# Nanobody variants against a DUF86 domain-containing protein

Target, a DUF86 domain-containing protein from Clostridium: MNEQFEALKSVKEYMVNLINGIERAVEYFQAGEERKACELISPITEGIQWMSEALMLTKNIHHQDITLQDMNEKLKEIVEAFENEDFILIADLFEYELKPILEDIQKNINKVVVS

Starting nanobody, numbered sequentially along the chain: QVQLVESGGGLVQAGDSLRLSCAASGRTLSNHMGGWFRQALGKEREFVAVISWDGSSTYYTDSVKGRFTISRDNAKNTVYLQMNSLKPEDTAVYYCARLHADGRAAAKVDFFYNYWGQGTQVTVSS

Modelled complex:
Amino acid sequence: MNEQFEALKSVKEYMVNLINGIERAVEYFQAGEERKACELISPITEGIQWMSEALMLTKNIHHQDITLQDMNEKLKEIVEAFENEDFILIADLFEYELKPILEDIQKNINKVVVS
Amino acid sequence: QVQLVESGGGLVQAGDSLRLSCAASGRTLSNHMGGWFRQALGKEREFVAVISWDGSSTYYTDSVKGRFTISRDNAKNTVYLQMNSLKPEDTAVYYCARLHADGRAAAKVDFFYNYWGQGTQVTVSS
Repeated sequence: MNEQFEALKSVKEYMVNLINGIERAVEYFQAGEERKACELISPITEGIQWMSEALMLTKNIHHQDITLQDMNEKLKEIVEAFENEDFILIADLFEYELKPILEDIQKNINKVVVS
Repeated sequence: QVQLVESGGGLVQAGDSLRLSCAASGRTLSNHMGGWFRQALGKEREFVAVISWDGSSTYYTDSVKGRFTISRDNAKNTVYLQMNSLKPEDTAVYYCARLHADGRAAAKVDFFYNYWGQGTQVTVSS
């Protein structure tokens, strides 16, 4: 299996945990456990940045360029909302903006990498 | 299919040393960070140590700094945890794990890790 497919397989496996992390952060926000939720923001953004780099390096086999641009714009909005301590906005951005983008990427990656 | 197998656990006395090994099989993980977590009875699983894919960076939880050393041998696809000056509070099941993500924050959170070993018991008697 070539190096690009191995990288994409790693992305596929990582995205399961990344989406679960976002869901857990939303649950913490909704339960009023804002400190626990905020502790997940850095891990989530770092994970998305790694995923974006891996997807850029493998774009010849999956063609996710447009979705990556939308995701990066949402990360900037999340960072700004965090700086403003707008926790309701952060939760909304995670659940209704960022998560659907990641789920679309996951769906397309699953079609390319059949395990 | 990736499998991680820990070895080197056991029963020792306070002040003793142990070396844990975590061998990966089925796939080369030389581009993954290698991590160790532990779970004491009745407690949540906690981060212990992590090493970057090339070995250039290591991070430790405060309670083990200066006593534990994480290392890796990519030719053997193995990550090690040297545990010196063991204390009874180090008693736990130790789990190795691997993560393909570059980030100190993500590396400390267990649910970001994709591959896990079955765990090895370390018991430190007083």

All structures and binding effects described here are computed, not measured.

## 1. L99→F/D102→S/Y115→W

With L99→F/D102→S/Y115→W in CDR3, the nanobody is predicted to bind about as well as the starting design, which remains the parent. Position 99 loses most of its packing against target Y14, and S102 only grazes target E46 and W50. W115 trades a hydrogen bond to target E13 for packing against it.

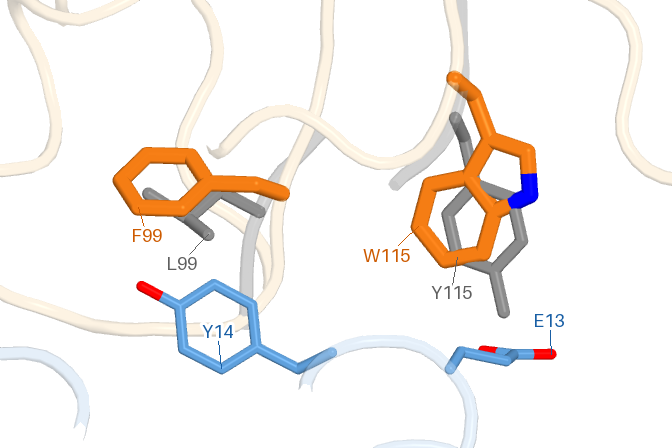
Y115→W and L99→F beside target E13 and Y14, with old side chains gray, new ones orange and target residues blue. In every panel, a dashed line is a polar contact in that particular model; the text follows the consensus of the predictions, so the two can differ.

## 2. A101→V/G103→P

For A101→V/G103→P, the computed verdict is impaired binding. In the parent, A101 rests against target Y14 and W50, while G103 skims target E46. The mutant cannot be placed reliably on the target. Both replacements restrict the backbone and may distort CDR3, but their effects are not separated.

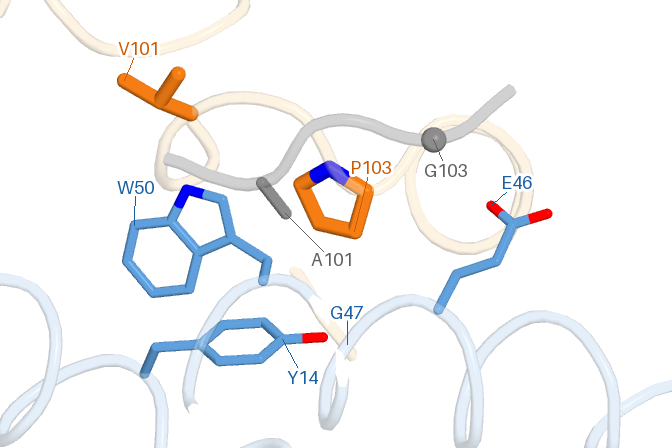
A101→V and G103→P with target Y14, E46, G47 and W50.

## 3. R27→K/Y113→L/Y115→W

By the model's reckoning, R27→K/Y113→L/Y115→W binds more weakly than the parent. Originally, R27 in CDR1 forms salt bridges with target E6 and E13, Y113 brushes target N17, and Y115 hydrogen-bonds to target E13. The mutant's binding mode is uncertain, so the contacts cannot identify the responsible replacement.

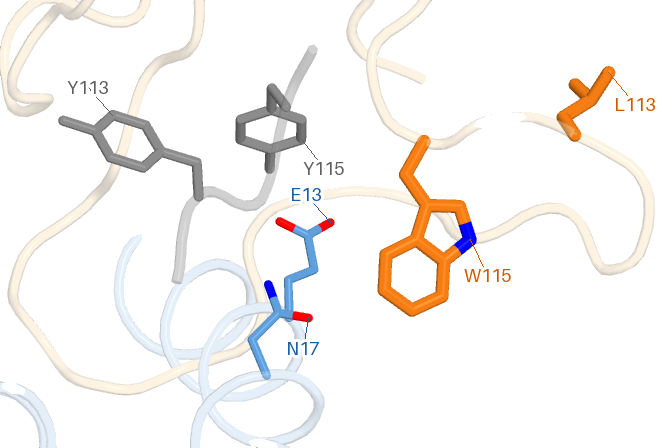
Y115→W and Y113→L overlaid on the parent's pose, near target E13 and N17.

## 4. A105→R

A105→R is expected to impair binding. The parent's alanine sits against target S42 and P43, and its backbone hydrogen-bonds to target E46. No dependable complex emerges with arginine, which is probably too large for this spot despite a charge that could complement the glutamate.

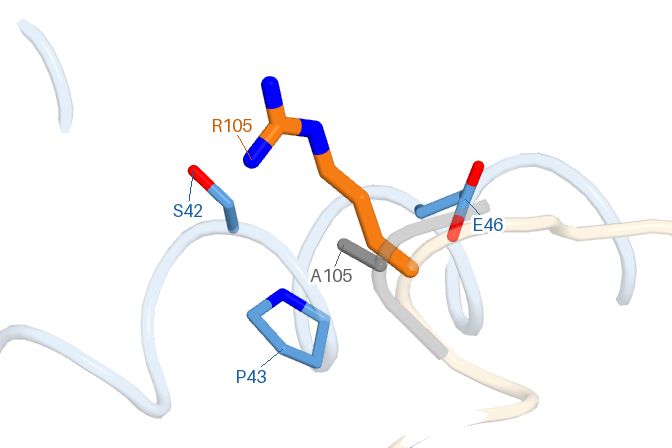
A105→R beside target S42, P43 and E46.

## 5. A101→P/Y113→R

Relative to the parent, A101→P/Y113→R gives a poorer predicted binder. Proline replaces an alanine lying against target Y14 and W50, and arginine puts a positive charge where tyrosine lightly meets target N17. The new contacts are unresolved, and this mutant alone cannot apportion the loss.

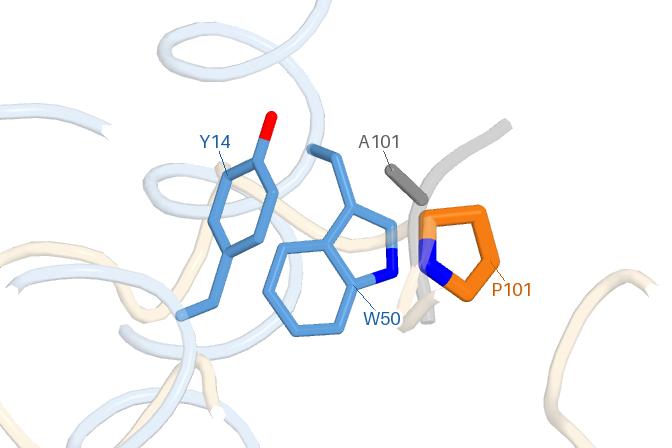
A101→P overlaid on the parent's pose, with target Y14 and W50.

## 6. A101→S/D102→L/F111→R

With A101→S/D102→L/F111→R in place, modelled binding is worse. The first two replacements alter residues next to target W50, while the third removes a ring lying across target G21, R24 and L40. Repulsion between binder R111 and target R24 is plausible, but no reliable structure confirms it.

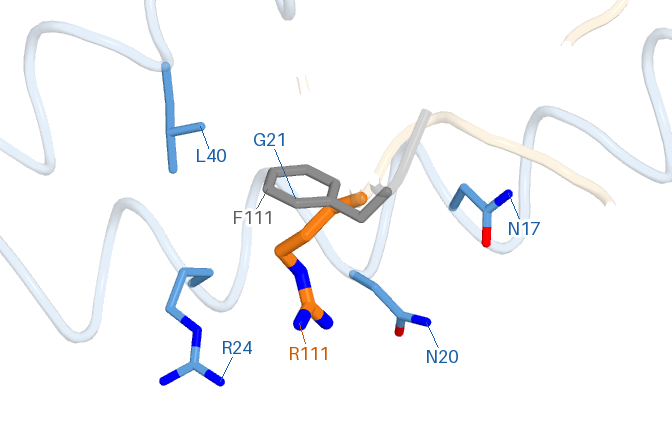
F111→R among target N17, N20, G21, R24 and L40.

## 7. Y113→K

The prediction for Y113→K is an impaired binder. Y113 makes only marginal contact with target N17, which does not explain why the lysine mutant lacks a well-defined pose. The aromatic ring may instead support the shape of CDR3.

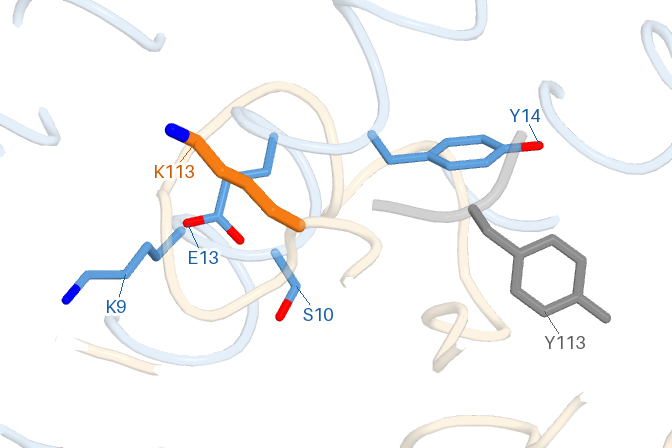
Y113→K overlaid on the parent's pose, with target K9, S10, E13 and Y14.

## 8. D102→V

The model rates D102→V a stronger binder than the parent, and this mutant becomes the new parent. Aspartate scarcely reaches target W50, whereas valine packs against both target Y14 and W50. A compact nonpolar side chain likely suits these aromatic rings better than a carboxylate. The gain comes even though binder A101 loses its packing against the same rings and binder V109 releases target P43.

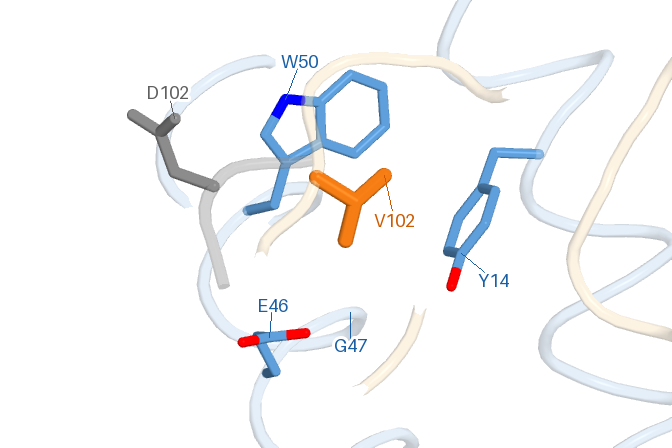
D102→V with target Y14, E46, G47 and W50.

## 9. A105→L

A105→L is predicted to weaken binding. Alanine's fit against target S42 and P43, with its backbone bond to target E46, gives way to an uncertain pose. Since nonpolar leucine and charged arginine both fare poorly here, size is the likely obstacle.

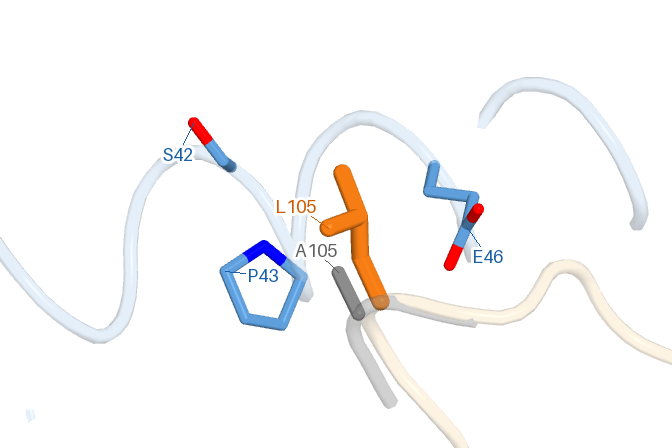
A105→L beside target S42, P43 and E46.

## 10. R27→H

Compared with the parent, R27→H gives roughly equivalent predicted binding and is not carried forward. The salt bridge to target E13 disappears, and histidine finds no lasting contact. Meanwhile, binder V109 and F112 gain packing against target P43 and I44, respectively. The bridge may be dispensable, or these contacts may offset its loss.

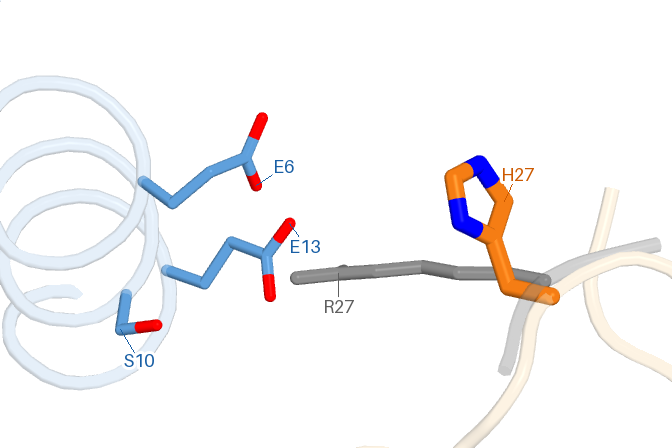
R27→H near target E6, S10 and E13.

## 11. G103→N

With G103→N, the nanobody is expected to bind far worse. Glycine hardly touches target E46, yet replacing it alone leaves no trustworthy complex. The loop probably needs either glycine's backbone freedom or the room left by its lack of a side chain.

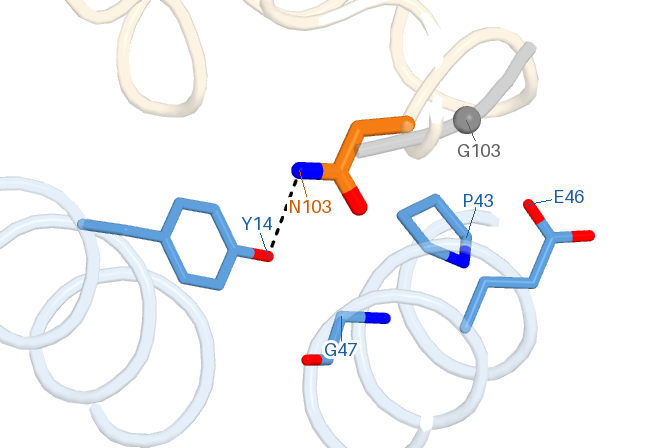
G103→N with target Y14, P43, E46 and G47.

## 12. L99→N/G103→D/Y113→F

For L99→N/G103→D/Y113→F, the computed verdict is severely impaired binding. Polar asparagine replaces the leucine against target Y14, aspartate brings a like charge near target E46, and position 113 loses its hydroxyl. The mutant's placement is unclear, though losing G103 could by itself account for the decline.

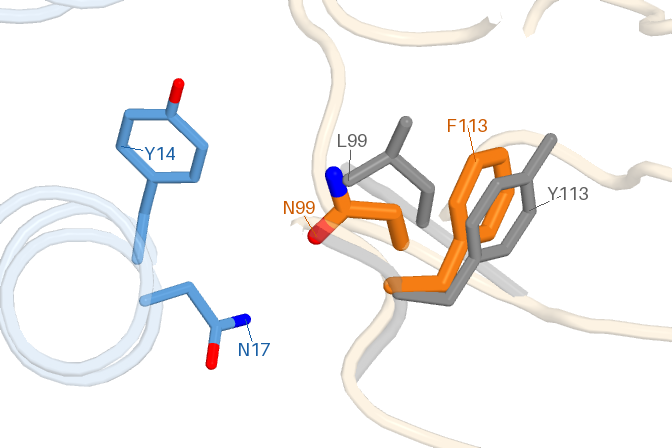
L99→N and Y113→F near target Y14 and N17.

## 13. G103→R/F112→V/Y113→F

By the model's estimate, G103→R/F112→V/Y113→F binds far more weakly than the parent. F112 normally packs against target Y14, N17 and P43, with a backbone hydrogen bond to that asparagine. Valine would cover less surface, but the pose is unresolved and the accompanying glycine replacement obscures its contribution.

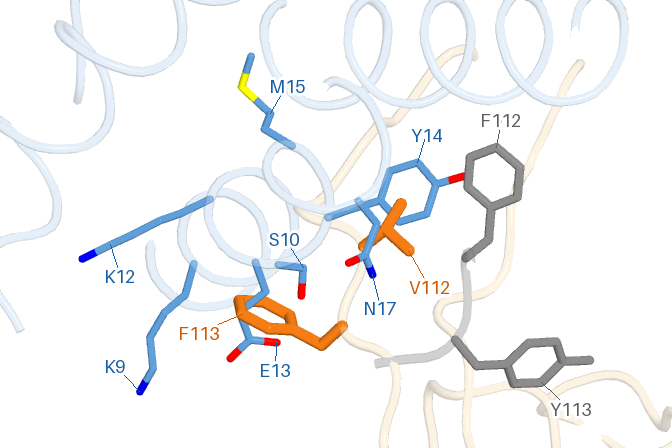
F112→V and Y113→F overlaid on the parent's pose, with target residues including E13, Y14 and N17.

## 14. H100→N/G103→S/F112→L

H100→N/G103→S/F112→L is predicted to impair binding greatly. In the parent, H100 lies against target S10, E13 and W50 and hydrogen-bonds to the glutamate. The mutant gives up two contacting rings as well as the glycine and has no convincing pose, so any of the three replacements could contribute.

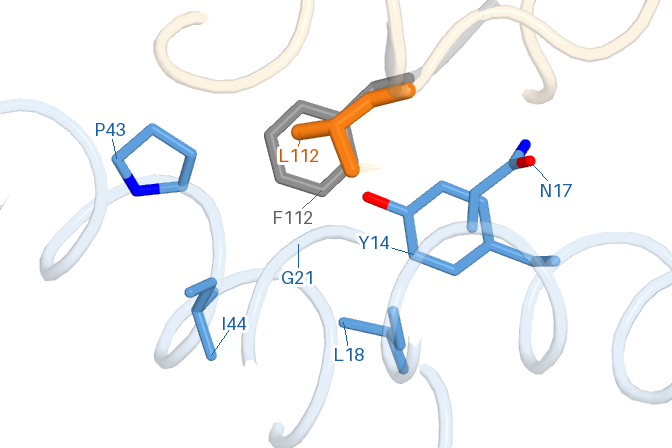
F112→L among target Y14, N17, L18, G21, P43 and I44.

## 15. G103→R/F111→Y/Y113→F

Relative to the parent, G103→R/F111→Y/Y113→F is a much poorer binder in the model. A hydroxyl is added to the ring facing target G21, R24 and L40, and removed from the ring at 113. The resulting contacts are unknown, but the loss of G103 is again a likely cause.

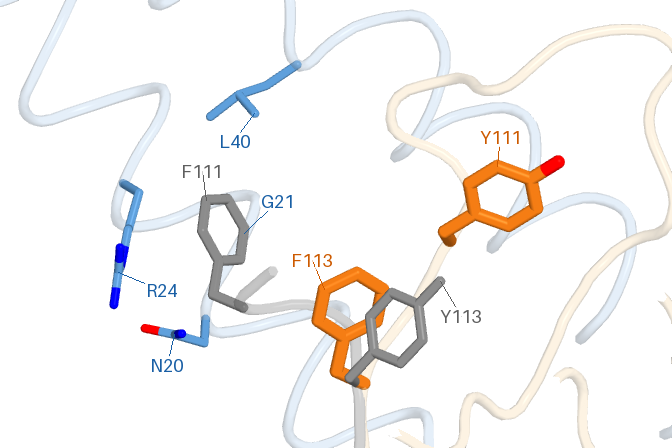
F111→Y and Y113→F overlaid on the parent's pose, with target N20, G21, R24 and L40.

## 16. L99→A/G103→L/Y113→D

With L99→A/G103→L/Y113→D in place, predicted binding falls sharply. Alanine shortens the side chain that meets target Y14, while the other replacements affect two positions already sensitive on their own. No reliable pose results, consistent with a disturbed CDR3.

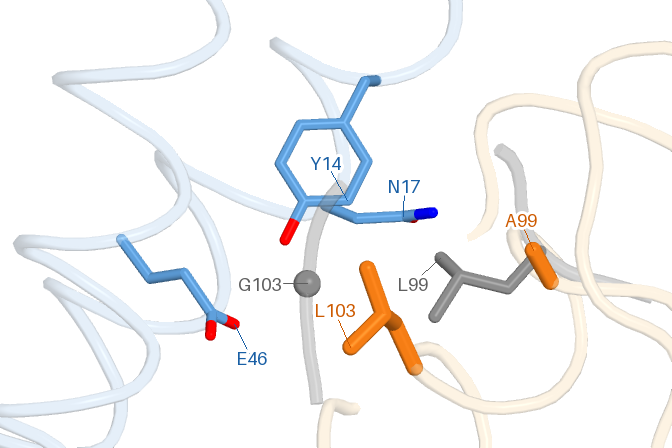
G103→L and L99→A overlaid on the parent's pose, with target Y14, N17 and E46.

## 17. F111→L/N114→V

The prediction for F111→L/N114→V is a greatly improved binder, which becomes the parent. L111 keeps the packing against target R24 but gives up target G21 and L40. V114, like the asparagine before it, only brushes target E13, Y14 and N17. These contacts do not explain the gain. The aliphatic pair may let the loop settle better, but neither replacement can be credited alone.

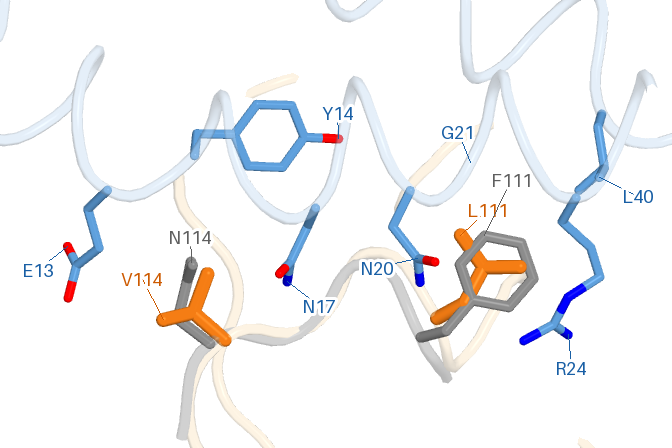
F111→L and N114→V with target E13, Y14, N17, N20, G21, R24 and L40.

## 18. H32→M/A101→P/K108→L

By the model's reckoning, H32→M/A101→P/K108→L binds more strongly than the parent, and all three replacements are kept. Positions 32 in CDR1 and 108 in CDR3 have no persistent target contact before or after, and position 101 still just grazes target W50. A backbone hydrogen bond to target N17 shifts from binder F112 to L111, suggesting an indirect effect on loop shape. Proline is thus tolerated at 101 here, and the loss in mutant 5 may reflect Y113→R or the different parent.

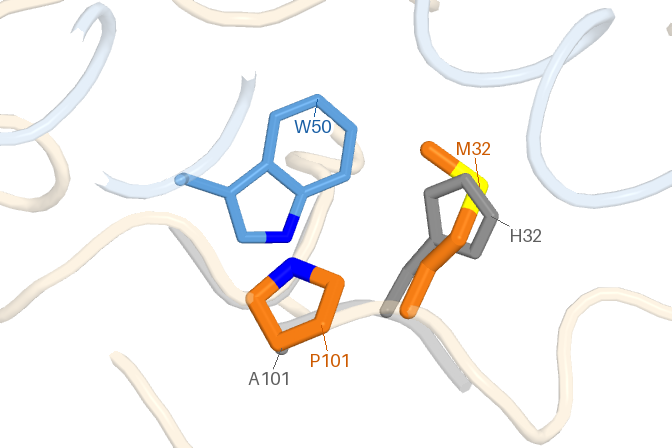
A101→P and H32→M with target W50.

## Final design and preferences of the target

The best design carries H32→M/A101→P/D102→V/K108→L/F111→L/N114→V and is predicted to bind far better than the starting nanobody, with a confidently modelled interface.

Final sequence: QVQLVESGGGLVQAGDSLRLSCAASGRTLSNMMGGWFRQALGKEREFVAVISWDGSSTYYTDSVKGRFTISRDNAKNTVYLQMNSLKPEDTAVYYCARLHPVGRAAALVDLFYVYWGQGTQVTVSS

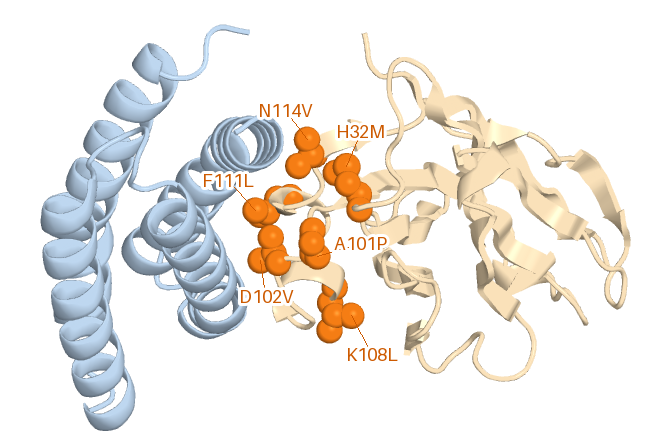
The final complex, with the target pale blue, the binder pale orange and side chains that differ from the start as orange spheres.

The predictions favor a CDR3 that lays nonpolar side chains across the target's helices. Binder L99, H100, V102 and F112 gather around target Y14, with H100 and V102 also covering target W50, and F112 reaching target G21, P43 and I44. Valine in place of aspartate at 102 is the only gain traced to a single replacement. L111 and V114, which finally pack against target R24 and E13 respectively, are favored as a pair, and M32, P101 and L108 as a group.

Polar anchoring comes largely from the binder's backbone: residues 104 to 106 hydrogen-bond to target E46, and 111 and 113 to target N17. Binder H100 and Y115 hydrogen-bond to target E13, whose salt bridge with binder R27 appears replaceable.

The predictions also favor keeping glycine at 103, a small residue such as alanine at 105 and tyrosine at 113. They argue against adding a side chain at 103, bulk at 105 or charge at 113. G103 and Y113 make little target contact in the parents where they are tested, so light contact alone does not make a position safe to change.